# Designing an antibody against ThiS

The target was the bacterial thiamine biosynthesis protein ThiS: MLISVNNQPVPFTSGSSLSSLLQELQFAEKKGIAIAVNQQIVPKSTWATYTLAENDKVTIIQATQGG

The starting antibody Fv, numbered sequentially along each chain: VH: EVQLLESGGGLVQPGGSLRLSCAASGFTFSSSAMGWVRQAPGKGLEWVSSILAGTGNTYYADSVKGRFTISRDNSKNTLYLQMNSLRAEDTAVYYCAKISTLNILPTLDYWGQGTLVTVSS VL: DIQMTQSPSSLSASVGDRVTITCRASQYEGVPVNWYQQKPGKAPKLLIYSTSSLQSGVPSRFSGSGSGTDFTLTISSLQPEDFATYYCQQRYSGRYTFGQGTKVEIK

Co-folded model of the target and the binder:
Amino acid sequence: MLISVNNQPVPFTSGSSLSSLLQELQFAEKKGIAIAVNQQIVPKSTWATYTLAENDKVTIIQATQGG
Amino acid sequence: EVQLLESGGGLVQPGGSLRLSCAASGFTFSSSAMGWVRQAPGKGLEWVSSILAGTGNTYYADSVKGRFTISRDNSKNTLYLQMNSLRAEDTAVYYCAKISTLNILPTLDYWGQGTLVTVSS
Amino acid sequence: DIQMTQSPSSLSASVGDRVTITCRASQYEGVPVNWYQQKPGKAPKLLIYSTSSLQSGVPSRFSGSGSGTDFTLTISSLQPEDFATYYCQQRYSGRYTFGQGTKVEIK
């Protein structure tokens, strides 16, 4: 499965969660980040259950969590 | 200055075991993913294993899965590779490498000097 | 599994030459590639990350580019210290795959 992270194509395991992606990229424990998928903010409480799909556009925002 | 210093290499018979260590300094070890990459004499680079910071999830090349175990001790700033059931094809220089997130992607950005493992009868 | 194929396997060049090394990924278009330099008896050193970004301290004569599954490392004017073996590398699902290497030798 191919997704985009900050406009970079990233191969990723089909059916895996946003949380798994963030762990793999070493963002799971970073503070002051917000995540958008397809231009929609995904609250941290839902990262573990948010399932990524083919061609999802993930944006990692480092600074403050958006809202 | 990032420094990585491997030790524990040597001569071992097939079927034997060896434990490699990598002493790290110059960065926050507990926040960094780490990896092992090996290079057989006269050959190219082959990734062996990596371990994430935080969760401690581990990854292994198929050629070593079930025989090698990567681990870390954050209190000692030390990465380990336990190698069991060694084979002649495991003969290589083993490099410790730091994995940094550069432009959001994990990257092997700093490497140690390597330690030689020779598996021969 | 992703496989990385480099070409040529070796080349001979003179100081001042423009050198181009290619790397082809077996799958996935646009996935970033890293490049490493290794001198004899030394550890590899990161040169380029994310296809085209120079690592700190790397001279500007090194550059990287890529389109689709094809990637290049270019040395615009070869220097004596650039005679080494160069490796491309991709990452997929926690795994790292290196090309077979390209040895750059003195002509």

All structures and outcomes here were predicted by computation, and none was measured.

## Light CDR1 and heavy CDR3

The first candidate, light V31Y, pushed predicted binding downward. The valine had rested against two target prolines, P9 and P11, whereas tyrosine kept only P11, and nearby light Y28 lost the target's L2. A compact side chain probably suited this stretch of strand better than a large ring.

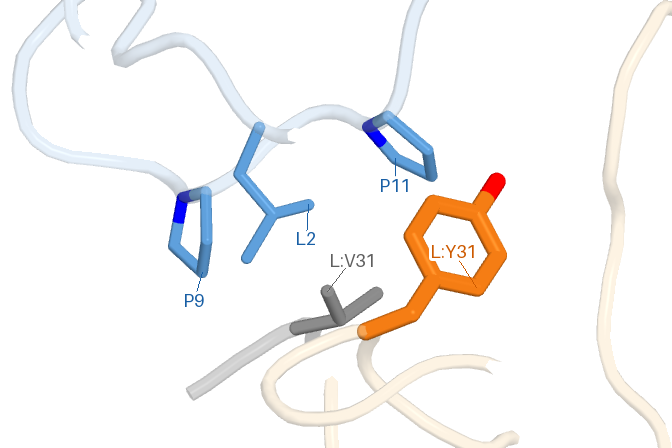
Light V31Y near target L2, P9 and P11, with the old side chain in gray, the new one in orange and target residues in blue. Only one of the repeated predictions is pictured each time, with dashes for its possible hydrogen bonds; the text goes by what most predictions agree on, which may be fewer bonds.

Predicted binding by the heavy T101Q variant surpassed that of the working design. Threonine had hydrogen-bonded to the backbone of target L25 and lain against F27. Glutamine kept both contacts and added hydrogen bonds to the target's Q26 backbone and K30, although heavy A53 lost its own bond to Q26. The longer side chain, whose amide can both donate and accept hydrogen bonds, seemed well matched to this loop. The mutation was carried forward.

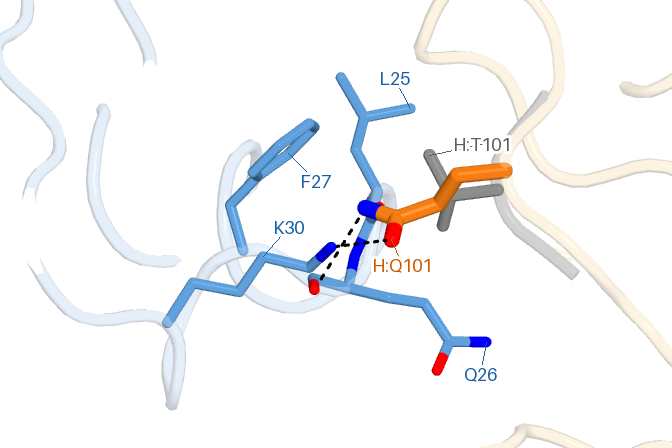
Heavy T101Q beside target L25, Q26, F27 and K30.

## The light chain along the target's Q8–P11 strand

One would expect the next candidate, light Y92D, to bind more tightly than the working design. Both tyrosine and aspartate sat against target P11, so the contacts did not explain the gain, though the aromatic ring was evidently unnecessary. Light D92 joined the working design.

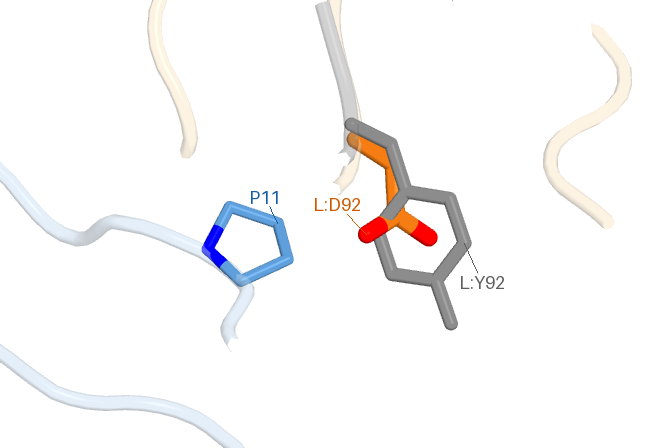
Light Y92D next to target P11.

Light G30K against the working design was a tie in predicted binding. Glycine had only grazed target P9, and lysine did the same, finding no partner for its charge. The glycine stayed.

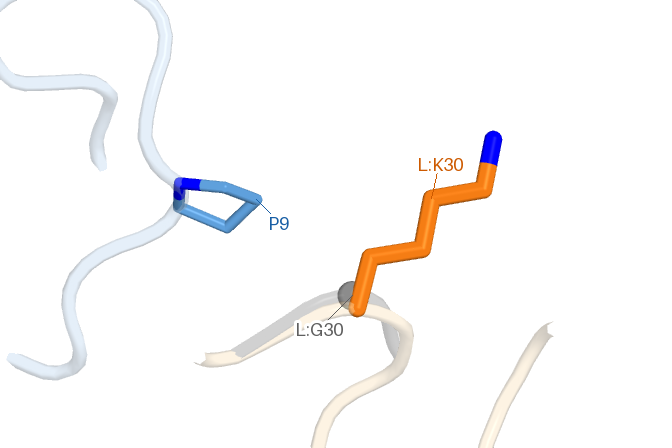
Light G30K near target P9.

Light P32Y drove predicted binding sharply downward. The proline had nestled against target Q8, but with tyrosine the complex could not be modelled reliably, leaving no new contacts to interpret. Proline is small and restrains the backbone, and either property may have mattered in light CDR1.

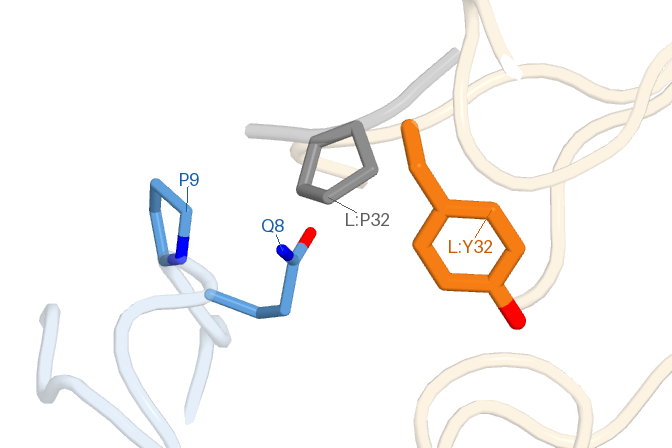
Light P32Y with target Q8 and P9.

Modelled binding by the heavy G54Y/light D92I variant trailed far behind that of the working design. In heavy CDR2, tyrosine leaned on target E29, which glycine had scarcely reached, while the light-chain isoleucine touched P11 just as aspartate had. Meanwhile, heavy A33 and heavy Q101 stopped packing against target Q26, and heavy N103 lost its backbone hydrogen bond to Q8. Those losses may have outweighed the new contact, but neither mutation could be blamed individually.

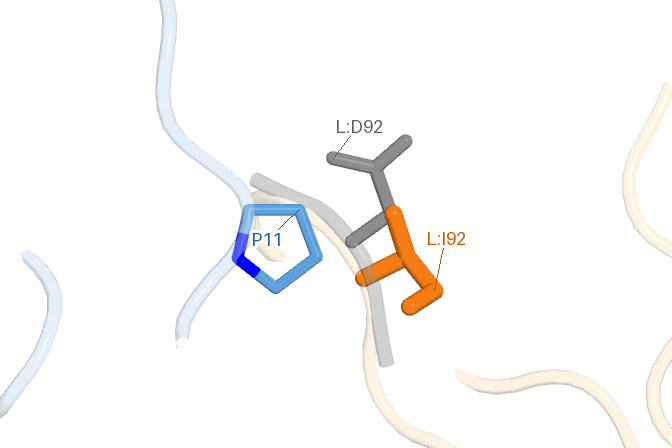
Light D92I beside target P11.

## Around the target's L25 and Q26

One would expect heavy P106W to bind much more weakly than the working design. This CDR3 proline had rested on target L25, and tryptophan covered both L25 and Q26. However, heavy A33 and heavy Q101 lost their hold on Q26. The bulky indole apparently gained its contact by displacing its neighbors.

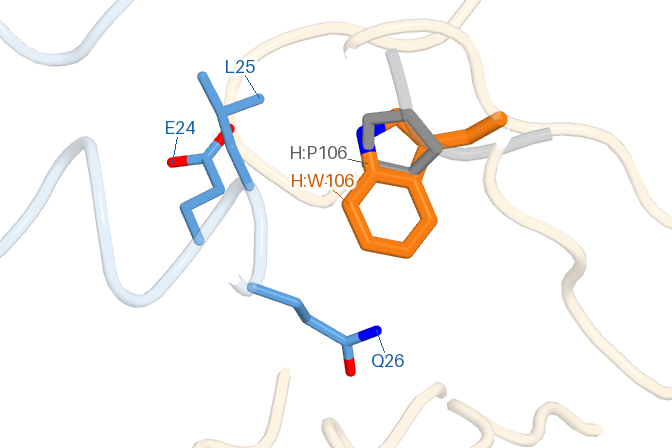
Heavy P106W among target E24, L25 and Q26.

Heavy P106R/light Y28G against the working design gave a large predicted advantage to the working design. The pair replaced the proline on target L25 with a long, charged residue and removed the ring that had covered target L2 and P11. No trustworthy binding arrangement emerged, and either change could have been responsible.

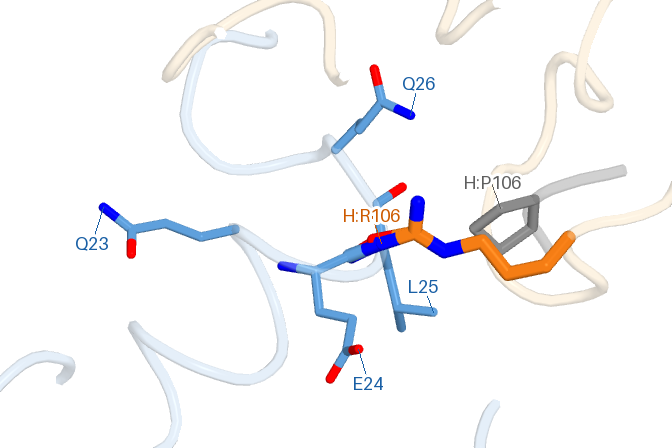
Heavy P106R near target Q23, E24, L25 and Q26.

Heavy S31R/L52F lowered predicted binding. In CDR1, arginine merely brushed target Q26 and E29, where serine had made no lasting contact. In CDR2, leucine had packed against target Q26, but phenylalanine lay on Q23 and E24 instead. Heavy T55 and heavy N57 gained hydrogen bonds to target Q23, while heavy Q101 let go of Q26. The pair seemed to trade away a more useful grip than it gained.

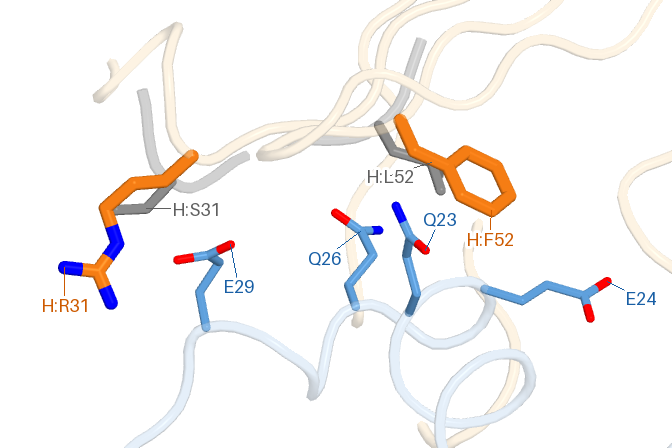
Heavy L52F and heavy S31R with target Q23, E24, Q26 and E29.

## The light-chain loops and heavy CDR3

Computed binding by the light Y28H/P32A variant fell short of the working design's. Histidine preserved the tyrosine's packing on target L2 and P11, but alanine lacked the proline's steady contact with Q8. Heavy N103 also lost its backbone bond to Q8, and heavy L105 left that residue. A looser fit around Q8 was a plausible cause, although the two mutations were not separated.

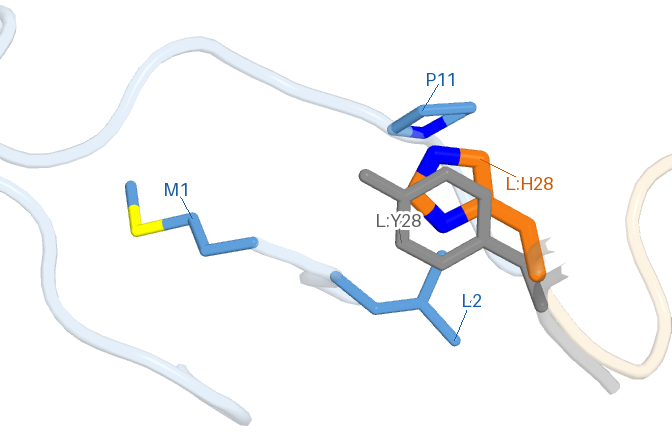
Light Y28H beside target M1, L2 and P11.

One would expect heavy Q101R/light G94V to bind about as tightly as the working design. Arginine kept the glutamine's hydrogen bonds to the target backbone at L25 and Q26, but it replaced the bond to K30 with an approach between two positive charges. Valine packed against target E24, which glycine had hardly reached. A gain may have offset a loss, or both may have been minor. Neither mutation was kept.

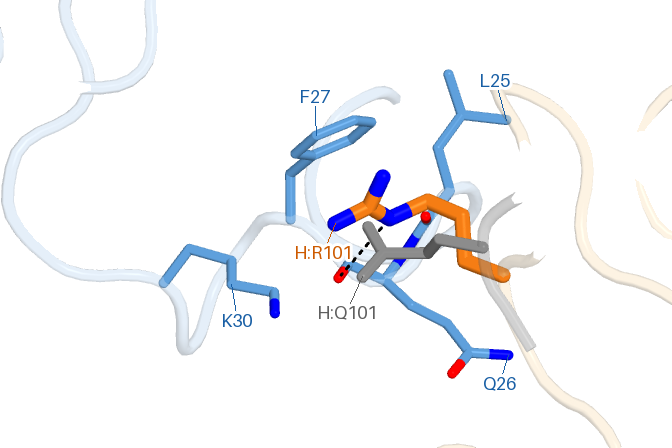
Heavy Q101R with target L25, Q26, F27 and K30.

Light G30H against the working design was a predicted draw. Like glycine and lysine, histidine only skimmed target P9, and new contacts between light Y28 and target M1 brought no evident benefit. This position appeared to be a tolerant edge of the interface, and the working design stood.

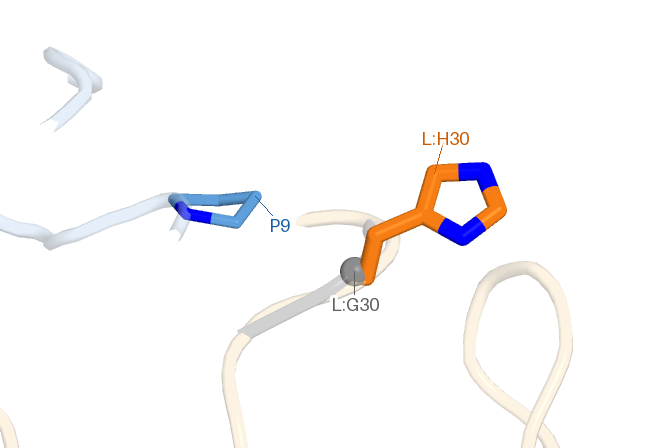
Light G30H near target P9.

Heavy L105M/light R91Y left predicted binding essentially where it was. Methionine touched target V10, whereas leucine had touched Q8. Arginine had packed on target E24 and bonded to its backbone, and tyrosine still offered E24 a hydrogen bond. Each replacement thus found a chemically suitable partner, which may explain the tie. The pair was not adopted.

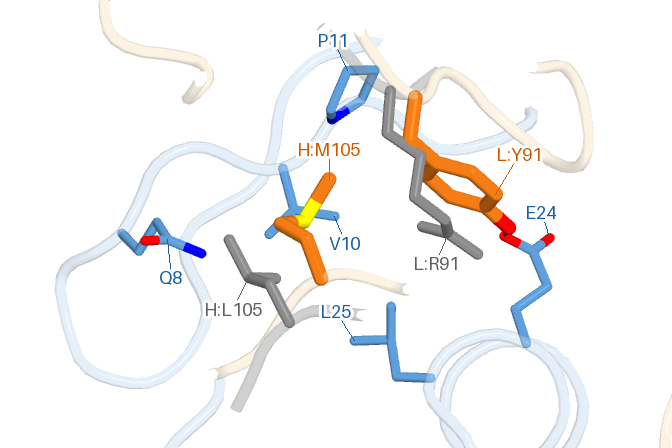
Light R91Y and heavy L105M among target Q8, V10, P11, E24 and L25.

Predicted binding by the heavy I104F/T107V variant exceeded that of the working design. Isoleucine had touched target V5, N6 and F27. Phenylalanine gave up V5, kept the others and reached I60 and Q62, while heavy L105 settled against target V5, V10 and L25. Neither threonine nor valine at heavy 107 made steady contact with the target. Fuller coverage of this largely hydrophobic patch probably helped, even though heavy Q101 lost its bonds to target Q26 and K30, but an indirect contribution from the valine remained possible. Both mutations were carried forward.

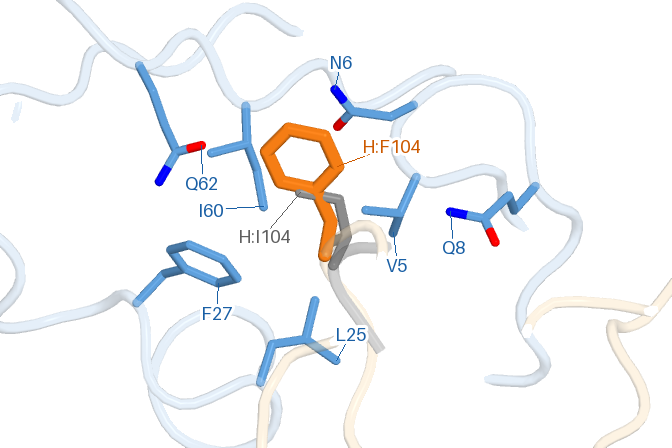
Heavy I104F among target V5, N6, Q8, L25, F27, I60 and Q62.

One would expect heavy S31Q/light V31Y to bind far more weakly than the updated working design. Glutamine lost the serine's faint contact with target Q26. Tyrosine again abandoned target P9, this time lying on V10 and P11, and heavy L105 slipped off V5. Hydrogen bonds regained at Q26 did not compensate. The result agreed with the earlier single mutation to tyrosine, though the glutamine may have added to the loss.

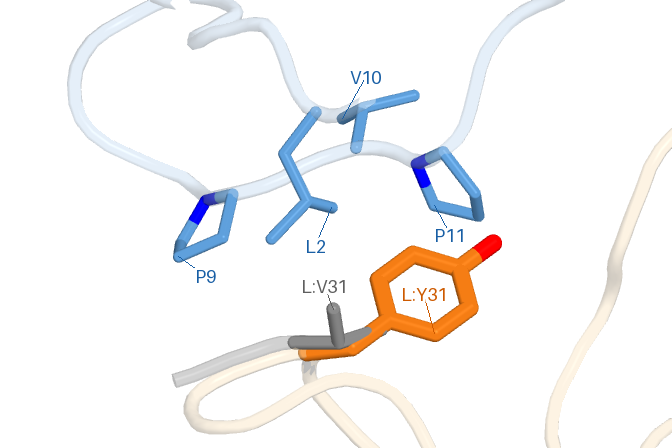
Light V31Y near target L2, P9, V10 and P11.

## The interface as a whole

The best design combined heavy T101Q/I104F/T107V with light Y92D. It was predicted to bind far better than the starting antibody, and its interface was modelled with confidence.

Its sequence was: VH: EVQLLESGGGLVQPGGSLRLSCAASGFTFSSSAMGWVRQAPGKGLEWVSSILAGTGNTYYADSVKGRFTISRDNSKNTLYLQMNSLRAEDTAVYYCAKISQLNFLPVLDYWGQGTLVTVSS VL: DIQMTQSPSSLSASVGDRVTITCRASQYEGVPVNWYQQKPGKAPKLLIYSTSSLQSGVPSRFSGSGSGTDFTLTISSLQPEDFATYYCQQRDSGRYTFGQGTKVEIK

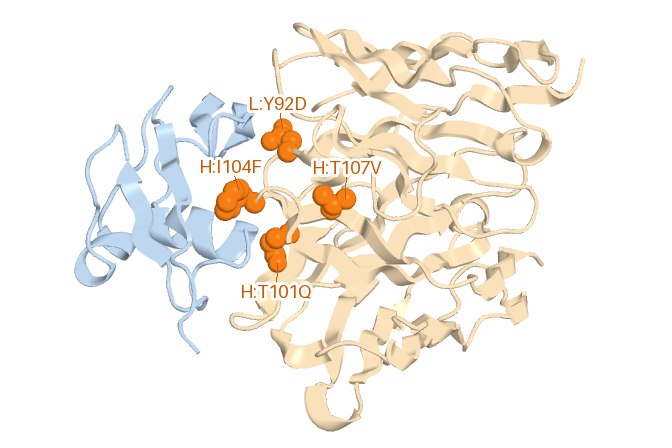
The final complex, with the target in pale blue, the binder in pale orange and side chains that differ from the start as orange spheres.

The predictions favored an interface centered on heavy CDR3. There, glutamine at 101 bonded to the target's L25 backbone, and a compact proline at 106 rested on L25. Phenylalanine at 104 and leucine at 105, introduced or repositioned alongside valine at 107, covered the hydrophobic surface formed by target V5, V10, L25, F27 and I60. Around them, heavy A33, L52 and A53 held target Q26, while heavy N103 and light S50 hydrogen-bonded to Q8.

In the light chain, the predictions favored compact V31 and P32 along the target's Q8–P11 strand, and aspartate over tyrosine at 92. Light Y28 supplied a ring against target L2 and P11, and light R91 formed a salt bridge with E24, although tyrosine there was tolerated in a paired change. Light 30 accepted varied side chains without benefit. The changes to avoid were large rings at light 31, light 32 and heavy 106 and, more tentatively, combinations that loosened the packing around target Q26 or Q8.